Shaping a nanobody against a cyclic-phosphate processing Receiver domain

Our target is a cyclic-phosphate processing Receiver domain-containing protein from Oscillospiraceae, possibly just one domain of it. The site combines a helical surface with neighboring loop residues near the end of the chain.

Here is the target: MKLFLDDIRNEPSGYVLVRSFEDCIFELGTKDYDTVSLDYSLGERFTGLDVLKWMVRNNKFPKSLNIHSTHSYGRSEMAYYIHTHFPKGYLFTMGAAK

And here is our starting nanobody: QVQLQESGGGLVQAGGSLRLSCAASGSEFEVLYSGWYRQAPGKQRELLASIDNGDILIYADSVKDRFTISRDNAKNTVYLQINSLKPEDTAVYYCNSLVLSENGLARFYWGQGTQVTVSS

Predicted starting complex, target first:
């Protein structure tokens, strides 16, 4: 299954859409997603970075992780968090989901 | 594959200045973010300044009046101008860059570091 987190944009074909931090972690905690694509800004106090922190806390890492945000600083923070806190050698992508 | 090469370090007296350079080389890549860090012996590596591809600049409070980050996109080079140097600025200075390669793969690369030594 593929999960797409974005508060405004619609998901690409084949993705399940969630529009909030809480809905995202509920899906991640209750279903098996092998592909996850995250935005940074969610229009709330939580961001896509908080989803990454949840993944570390719960030791749940998708096989394929993408950051589709165009928020310059936010995506750099997310990438740095993955680099420093995810398992060594974990690969991820940036750009349009797919 | 991308490689980062720092240069411009050296021995300098207190009050002096240096310009550090971080040149990126490789085939078909885009730099999304670059940062300058330093590490003194026995201390953790600390972020000094960063610049992203939207020209958003971040500085550590300890250096924001003395250090300036800039870049030259034609040369794939990021600079750190370090002025009014103090003995406590003595450290190895590192650059890193978040690089986007073909197929959308994102990765941080680090340089090997350049030594800055400030004598009193």
């Amino acid at each position: 299954m593929k999960l797409f987190l974005d508060d405004i944009r619609n998901e690409p074909s084949g993705y399940v859409l969630v529009r909030s931090f809480e809905d995202c972690i509920f899906e991640l905690g209750t279903k098996d997603y092998d592909t996850v694509s995250l935005d940074y800004s969610l229009g709330e106090r939580f961001t896509g970075l908080d989803v990454l922190k949840w993944m570390v806390r719960n030791n749940k890492f998708p096989k394929s992780l993408n950051i589709h945000s165009t928020h310059s600083y936010g995506r750099s923070e997310m990438a740095y968090y993955i680099h420093t806190h995810f398992p060594k050698g974990y690969l991820f992508t940036m750009g349009a989901a797919k | 594959q991308v490689q980062l090469q720092e240069s411009g370090g050296g021995l300098v007296q207190a009050g002096g200045s240096l310009r550090l350079s971080c040149a990126a080389s490789g085939s078909e890549f885009e730099v999304l973010y670059s940062g300058w860090y330093r590490q003194a012996p026995g201390k953790q590596r600390e972020l000094l300044a960063s610049i992203d591809n939207g020209d958003i600049l971040i500085y550590a409070d300890s250096v924001k009046d003395r250090f300036t980050i800039s870049r030259d996109n034609a040369k794939n080079t990021v600079y750190l101008q370090i002025n009014s140097l103090k003995p406590e600025d003595t450290a190895v200075y590192y650059c890193n860059s978040l690089v986007l390669s073909e197929n959308g793969l994102a990765r941080f690369y680090w340089g090997q570091g350049t030594q800055v030594t400030v004598s009193s």

Every structure and outcome here is computed rather than measured, with each substitution's effect inferred from the predicted interface. Numbering runs sequentially along each chain, without an antibody scheme. The target's helical surface spans Ser72 to Thr84, and its loop includes Leu91 to Met94. All substitutions are in the binder, and each variant is made from the best design so far, the parent.

We begin with Leu98 to Tyr, Leu105 to Asp and Phe108 to Tyr, all in CDR3, and get a large predicted loss. In the parent, Leu98 meets the target's Ala79 and Met94, Leu105 its Leu91, and Phe108 its Ala79, Tyr80 and His83. The variant cannot be placed reliably. Hydroxyls and a charge may suit these largely nonpolar contacts poorly, though we cannot separate their effects.

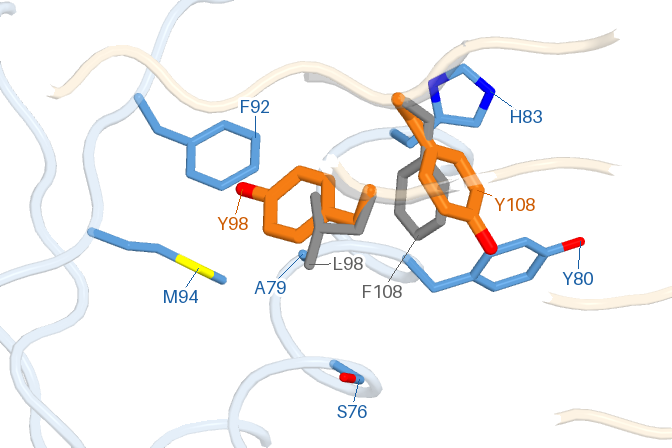
Phe108 to Tyr and Leu98 to Tyr are laid onto the parent's pose, with old side chains gray, new ones orange, and target residues, including Ala79, Tyr80 and Met94, blue. Throughout, dashed lines are the polar contacts of just the one model drawn; the text goes by what most predictions agree on, which may be fewer bonds.

Leu32 to Ile in CDR1, with Asp52 to Gly and Ile58 to Met in CDR2, comes out behind in the prediction. Positions 52 and 58 give up their contacts with the target's Ser72 and Tyr73, and the binder shifts. It gains contacts with target Tyr80 and His83, but its Asn53 loses a hydrogen bond to target Arg75. Apparently the exchange does not pay.

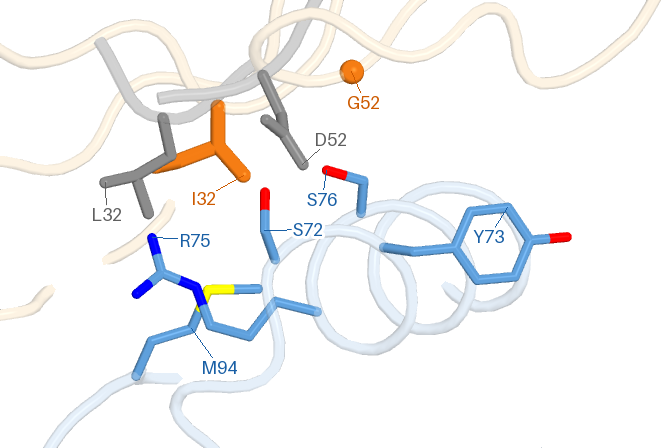
Leu32 to Ile and Asp52 to Gly appear with the target's Ser72, Arg75 and Ser76.

Now take Asn53 to Tyr with Leu105 to Val, a pair computed to be strongly unfavorable. One replaces the hydrogen-bonding partner of target Arg75, and the other shortens the side chain resting on target Leu91. With no dependable pose to inspect, either could be responsible.

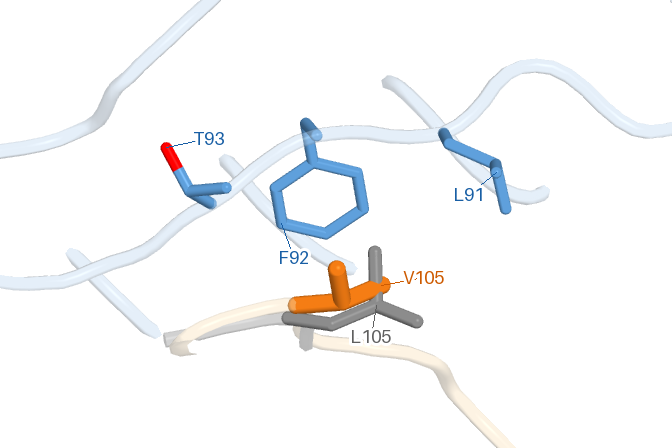
Leu105 to Val is shown beside the target's Leu91, Phe92 and Thr93.

Asn53 to Trp with Ile56 to Tyr is expected to reduce affinity. Ile56, in CDR2, has no consistent contact in the parent, and the variant's placement is uncertain. Both variants with a large ring at 53 fall behind, hinting that a small polar residue better suits target Arg75, but neither isolates that substitution.

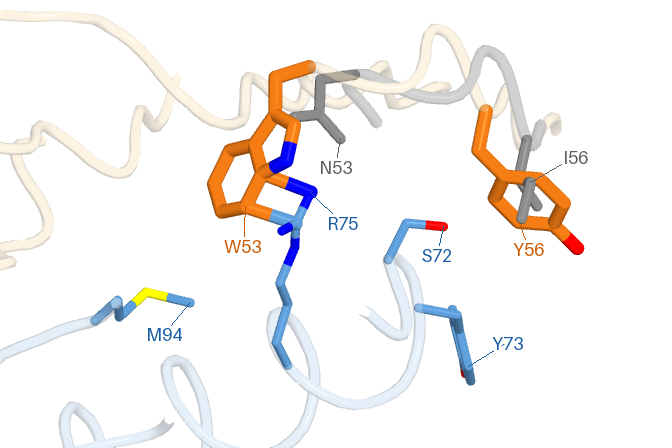
Asn53 to Trp and Ile56 to Tyr are drawn with the target's Ser72, Tyr73 and Arg75.

Asp52 to Asn, on its own, gives a predicted loss. The aspartate rests against target Ser72, whereas the similarly sized, neutral amide only grazes the target's Ser72, Tyr73 and Ser76. The binder's Tyr33, Asn53 and Ile58 also lose contacts, so this small change seems to loosen the surrounding patch.

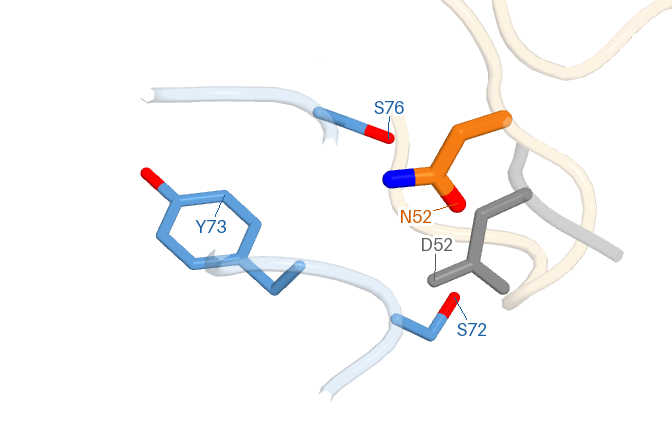
Asp52 to Asn is seen near the target's Ser72, Tyr73 and Ser76.

In CDR1, Tyr33 to Ala with Ser34 to Met comes out ahead in the prediction. Tyr33 lies against target Ser76; the alanine instead meets target Tyr80, which Met34 only brushes. The binder's framework joins in, with Leu47 against target Tyr80 and Tyr37 hydrogen bonding to target Thr84, while Leu32 settles onto target Met94. Some contacts go, including those of Asp52 with target Ser72 and Asn53 with target Arg75. Removing the bulky ring may let the helix seat differently, but the credit belongs to the pair, and both enter the new parent.

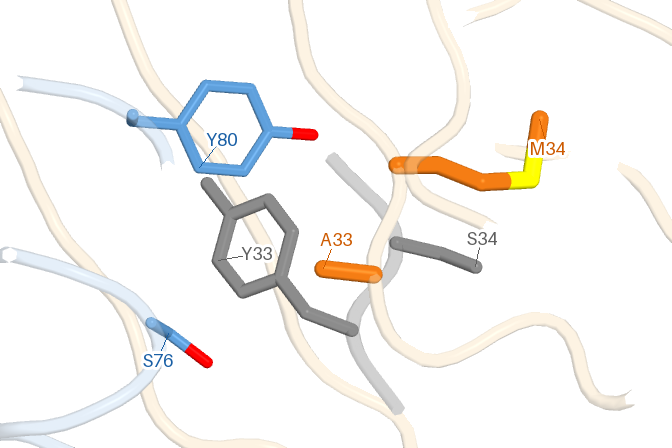
Tyr33 to Ala and Ser34 to Met appear alongside the target's Ser76 and Tyr80.

Back in CDR3, Leu100 to Phe is expected to reduce affinity sharply. Both side chains touch target Met94, so the contacts do not explain the result. Perhaps a branched leucine fits there better than a rigid ring.

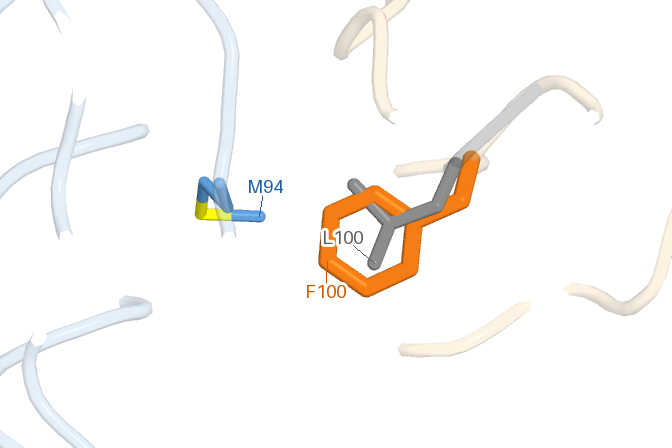
Leu100 to Phe is shown with the target's Met94.

Ile56 to Tyr with Ser97 to Ala leaves the prediction essentially unchanged. In this parent Ile56 leans on target Tyr73, and tyrosine does too, although binder Ile58 loses its contact with that ring. Position 97 gives up only a glancing touch on target Tyr80. Both substitutions seem tolerated, and we keep the parent.

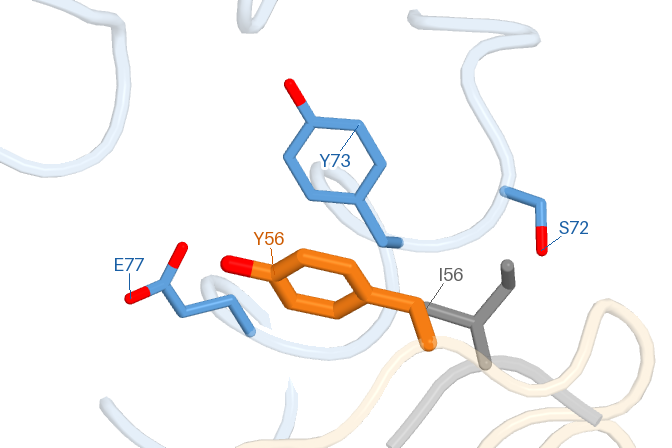
Ile56 to Tyr is drawn near the target's Ser72, Tyr73 and Glu77.

With Leu32 to Asn and Ala106 to Gln, the predicted loss is large. The parent's Leu32 contacts the target's Arg75 and Met94. Its Ala106 tucks against the target's Phe92 and Met94, pairing backbones with Phe92 through a hydrogen bond. No convincing complex emerges for the variant; added polarity at 32 or crowding at 106 could be the reason.

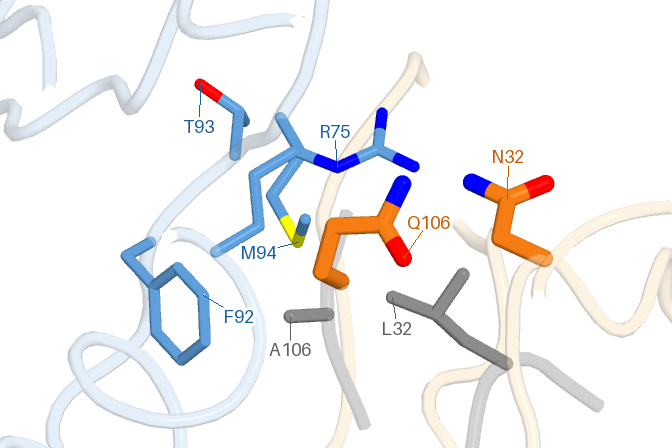
Ala106 to Gln and Leu32 to Asn appear with the target's Arg75, Phe92 and Met94.

Phe108 to His alone is computed to be highly unfavorable. The phenyl ring sits among the target's Ala79, Tyr80, His83 and Phe92, bridging helix and loop. With the smaller, more polar histidine, the binder finds no reliable pose, suggesting that this spot needs a hydrophobic side chain and that aromaticity is not enough.

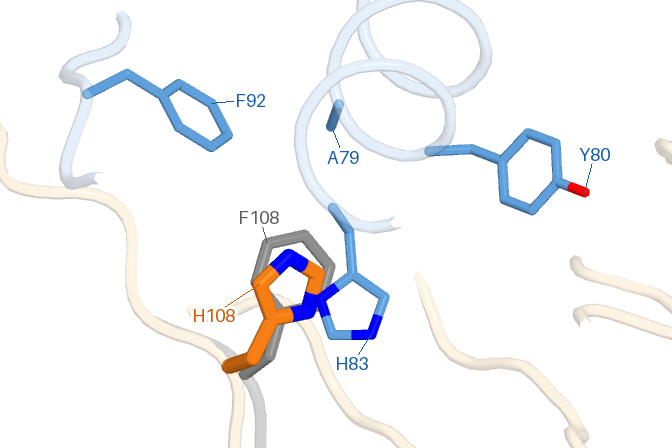
Phe108 to His is shown among the target's Ala79, Tyr80, His83 and Phe92.

At the same position, Phe108 to Asp comes out far behind in the prediction. Of the ring's partners, aspartate keeps only target His83. The binder moves, and despite some new contacts, its Tyr37 lets go of the target's Tyr80 and Thr84. As with histidine, lost nonpolar surface is a likely cause.

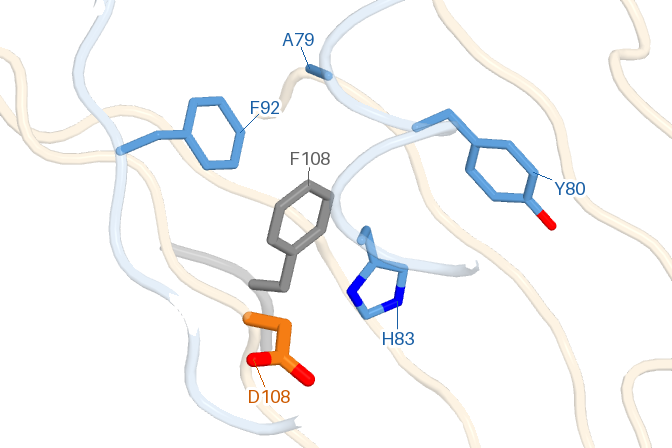
Phe108 to Asp is drawn with the target's Ala79, Tyr80, His83 and Phe92.

Turning to CDR2, Asp52 to Glu with Ile56 to Leu is computed to be unfavorable. Aspartate only skims target Ser76, while the longer glutamate hydrogen bonds to it, and Leu56 touches target Ser72 as well as Tyr73. Yet binder Tyr37 loses its bond to target Thr84, and Leu47 and Ile58 lose contact with the target's Tyr80 and Ser76, respectively. A local gain can evidently come at a wider cost.

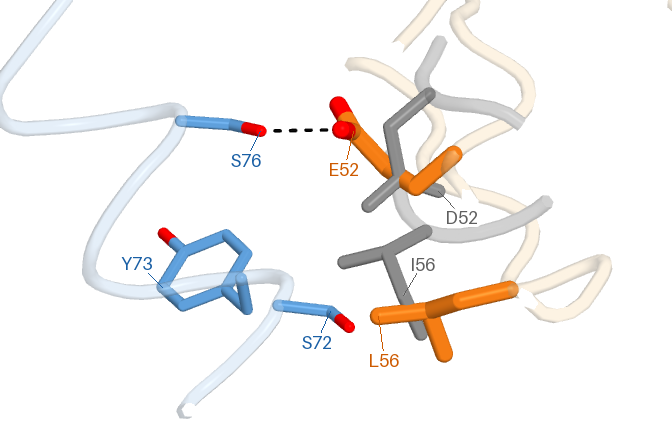
Asp52 to Glu and Ile56 to Leu are seen beside the target's Ser72, Tyr73 and Ser76.

Combining Met34 to Tyr, Leu57 to Ile and Leu98 to His brings a steep predicted loss. In the parent, Met34 and Leu57 make only marginal contact, while Leu98 presses against target Tyr80. That makes the polar histidine a suspect, but three substitutions and an uncertain pose leave the cause open.

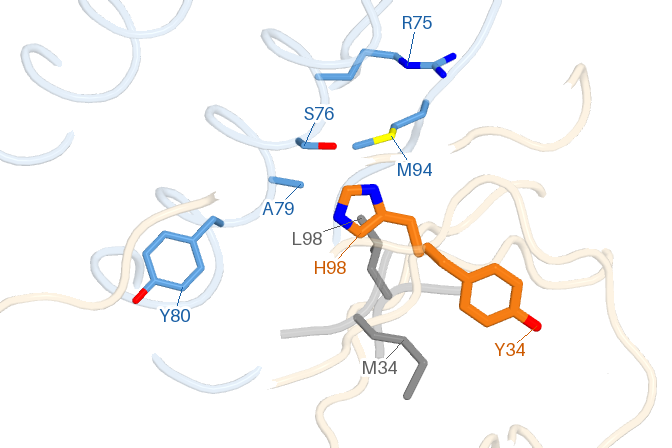
Leu98 to His and Met34 to Tyr appear with the target's Ala79, Tyr80 and Met94.

Gly35 to Trp, Gly104 to Met and Phe108 to Asn together are expected to reduce affinity greatly. The parent's Gly35 lies just within reach of target Tyr80, and its Gly104 shares a backbone hydrogen bond with target Met94. The variant has no trustworthy placement. Replacing glycines may crowd or strain the structure, though losing the phenyl ring could be enough.

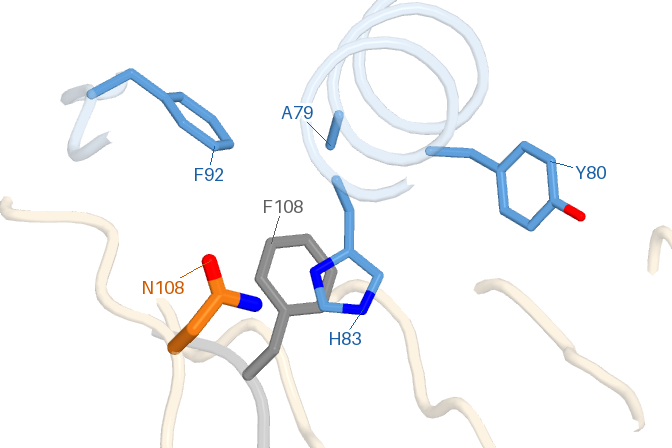
Phe108 to Asn is shown near the target's Ala79, Tyr80, His83 and Phe92.

A variant carrying Leu32 to Arg, Asp52 to Glu and Leu100 to Phe comes out behind in the prediction. Arg32 trades leucine's packing for a positive charge near target Arg75, which probably repels it. Glu52 bonds to target Ser76 and Phe100 still meets target Met94, but binder Ile56, Ile58 and Ala106 each lose a contact. Why the setback is milder than with Leu100 to Phe alone is unclear.

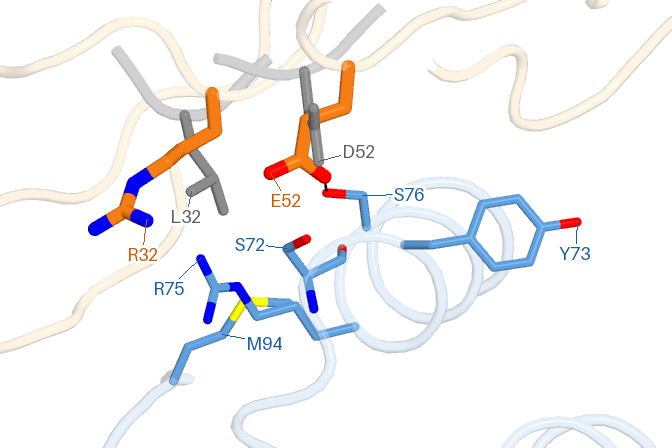
Asp52 to Glu and Leu32 to Arg are drawn with the target's Arg75, Ser76 and Met94.

Ser50 to Ile, a single substitution in CDR2, is expected to enhance affinity. Both residues contact target Tyr80, but isoleucine offers more nonpolar surface, plausibly a better match for the ring. Hydrogen bonds also appear from binder Asn96 to target His83 and from the backbone of binder Leu98 to target Tyr80. This variant becomes the parent.

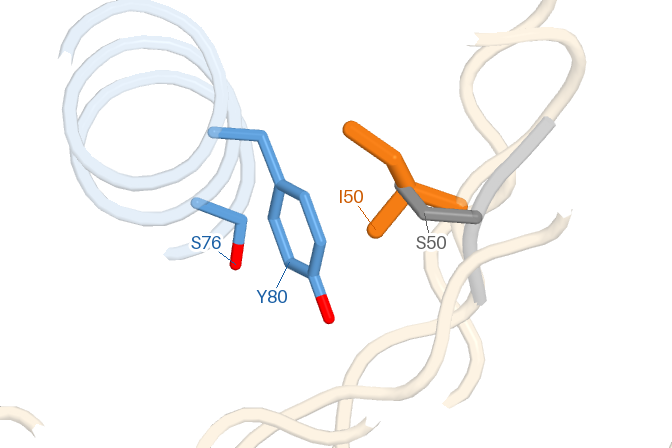
Ser50 to Ile is seen beside the target's Ser76 and Tyr80.

Val31 to Ile, Asp52 to Asn and Gly54 to Asp together yield a predicted gain. Position 31 has no lasting contact before or after. In this parent Asp52 hydrogen bonds to target Ser72; Asn52 bonds to that serine's side chain and backbone, and to target Ser76. Asp54 adds a bond to Ser72 where glycine has no stable contact, and binder Ala33 and Ile58 regain the target's Tyr80 and Ser76. Recall that Asp52 to Asn alone is a predicted loss in the starting design. Its value may depend on its surroundings, or its companions may supply the gain. All three are carried forward.

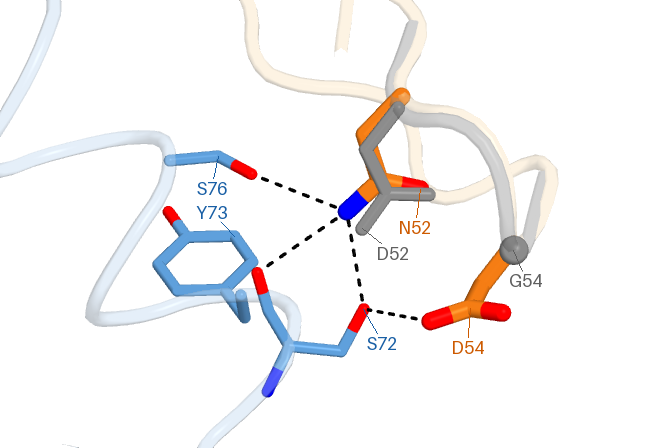
Asp52 to Asn and Gly54 to Asp appear with the target's Ser72, Tyr73 and Ser76.

That variant is our overall best, far ahead of the start in the prediction and with a confidently modelled interface. It carries Val31 to Ile, Tyr33 to Ala, Ser34 to Met, Ser50 to Ile, Asp52 to Asn and Gly54 to Asp.

Here is its sequence: QVQLQESGGGLVQAGGSLRLSCAASGSEFEILAMGWYRQAPGKQRELLAIINNDDILIYADSVKDRFTISRDNAKNTVYLQINSLKPEDTAVYYCNSLVLSENGLARFYWGQGTQVTVSS

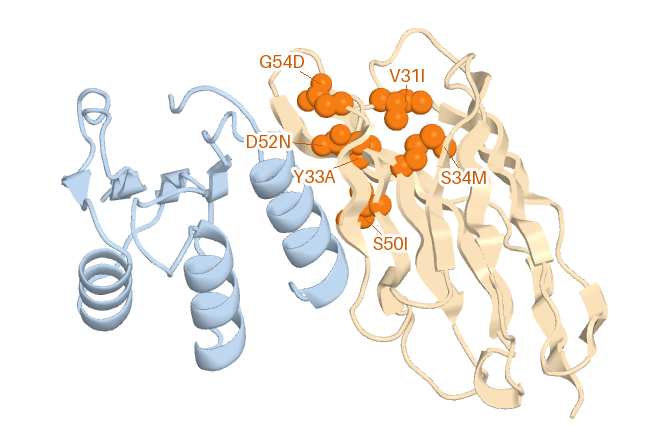
The whole final complex shows the target in pale blue and the binder in pale orange, with side chains that differ from the start as orange spheres.

So what does this target want? The predictions favor a largely hydrophobic surround for its Tyr80, built from binder Ala33, Tyr37, Leu47, Ile50, Leu98 and Phe108. Single substitutions make the clearest case for phenylalanine at 108 and isoleucine at 50. Alongside, binder Tyr37 hydrogen bonds to target Thr84, and binder Asn96 to target Tyr80 and His83.

At the target's Ser72 and Ser76, the predictions favor short polar partners, Asn52 and Asp54 in combination, with binder Ile56 and Ile58 covering target Tyr73. Along the loop, they favor keeping the binder's small Gly104 and Ala106 for backbone pairing, and its leucines at 32 and 100 against target Met94.

They argue against polar or charged residues at binder position 108 and phenylalanine at 100. More tentatively, since these come only in combinations, they disfavor polar or positive residues at 32, glutamate at 52, and rings at 53 or 98.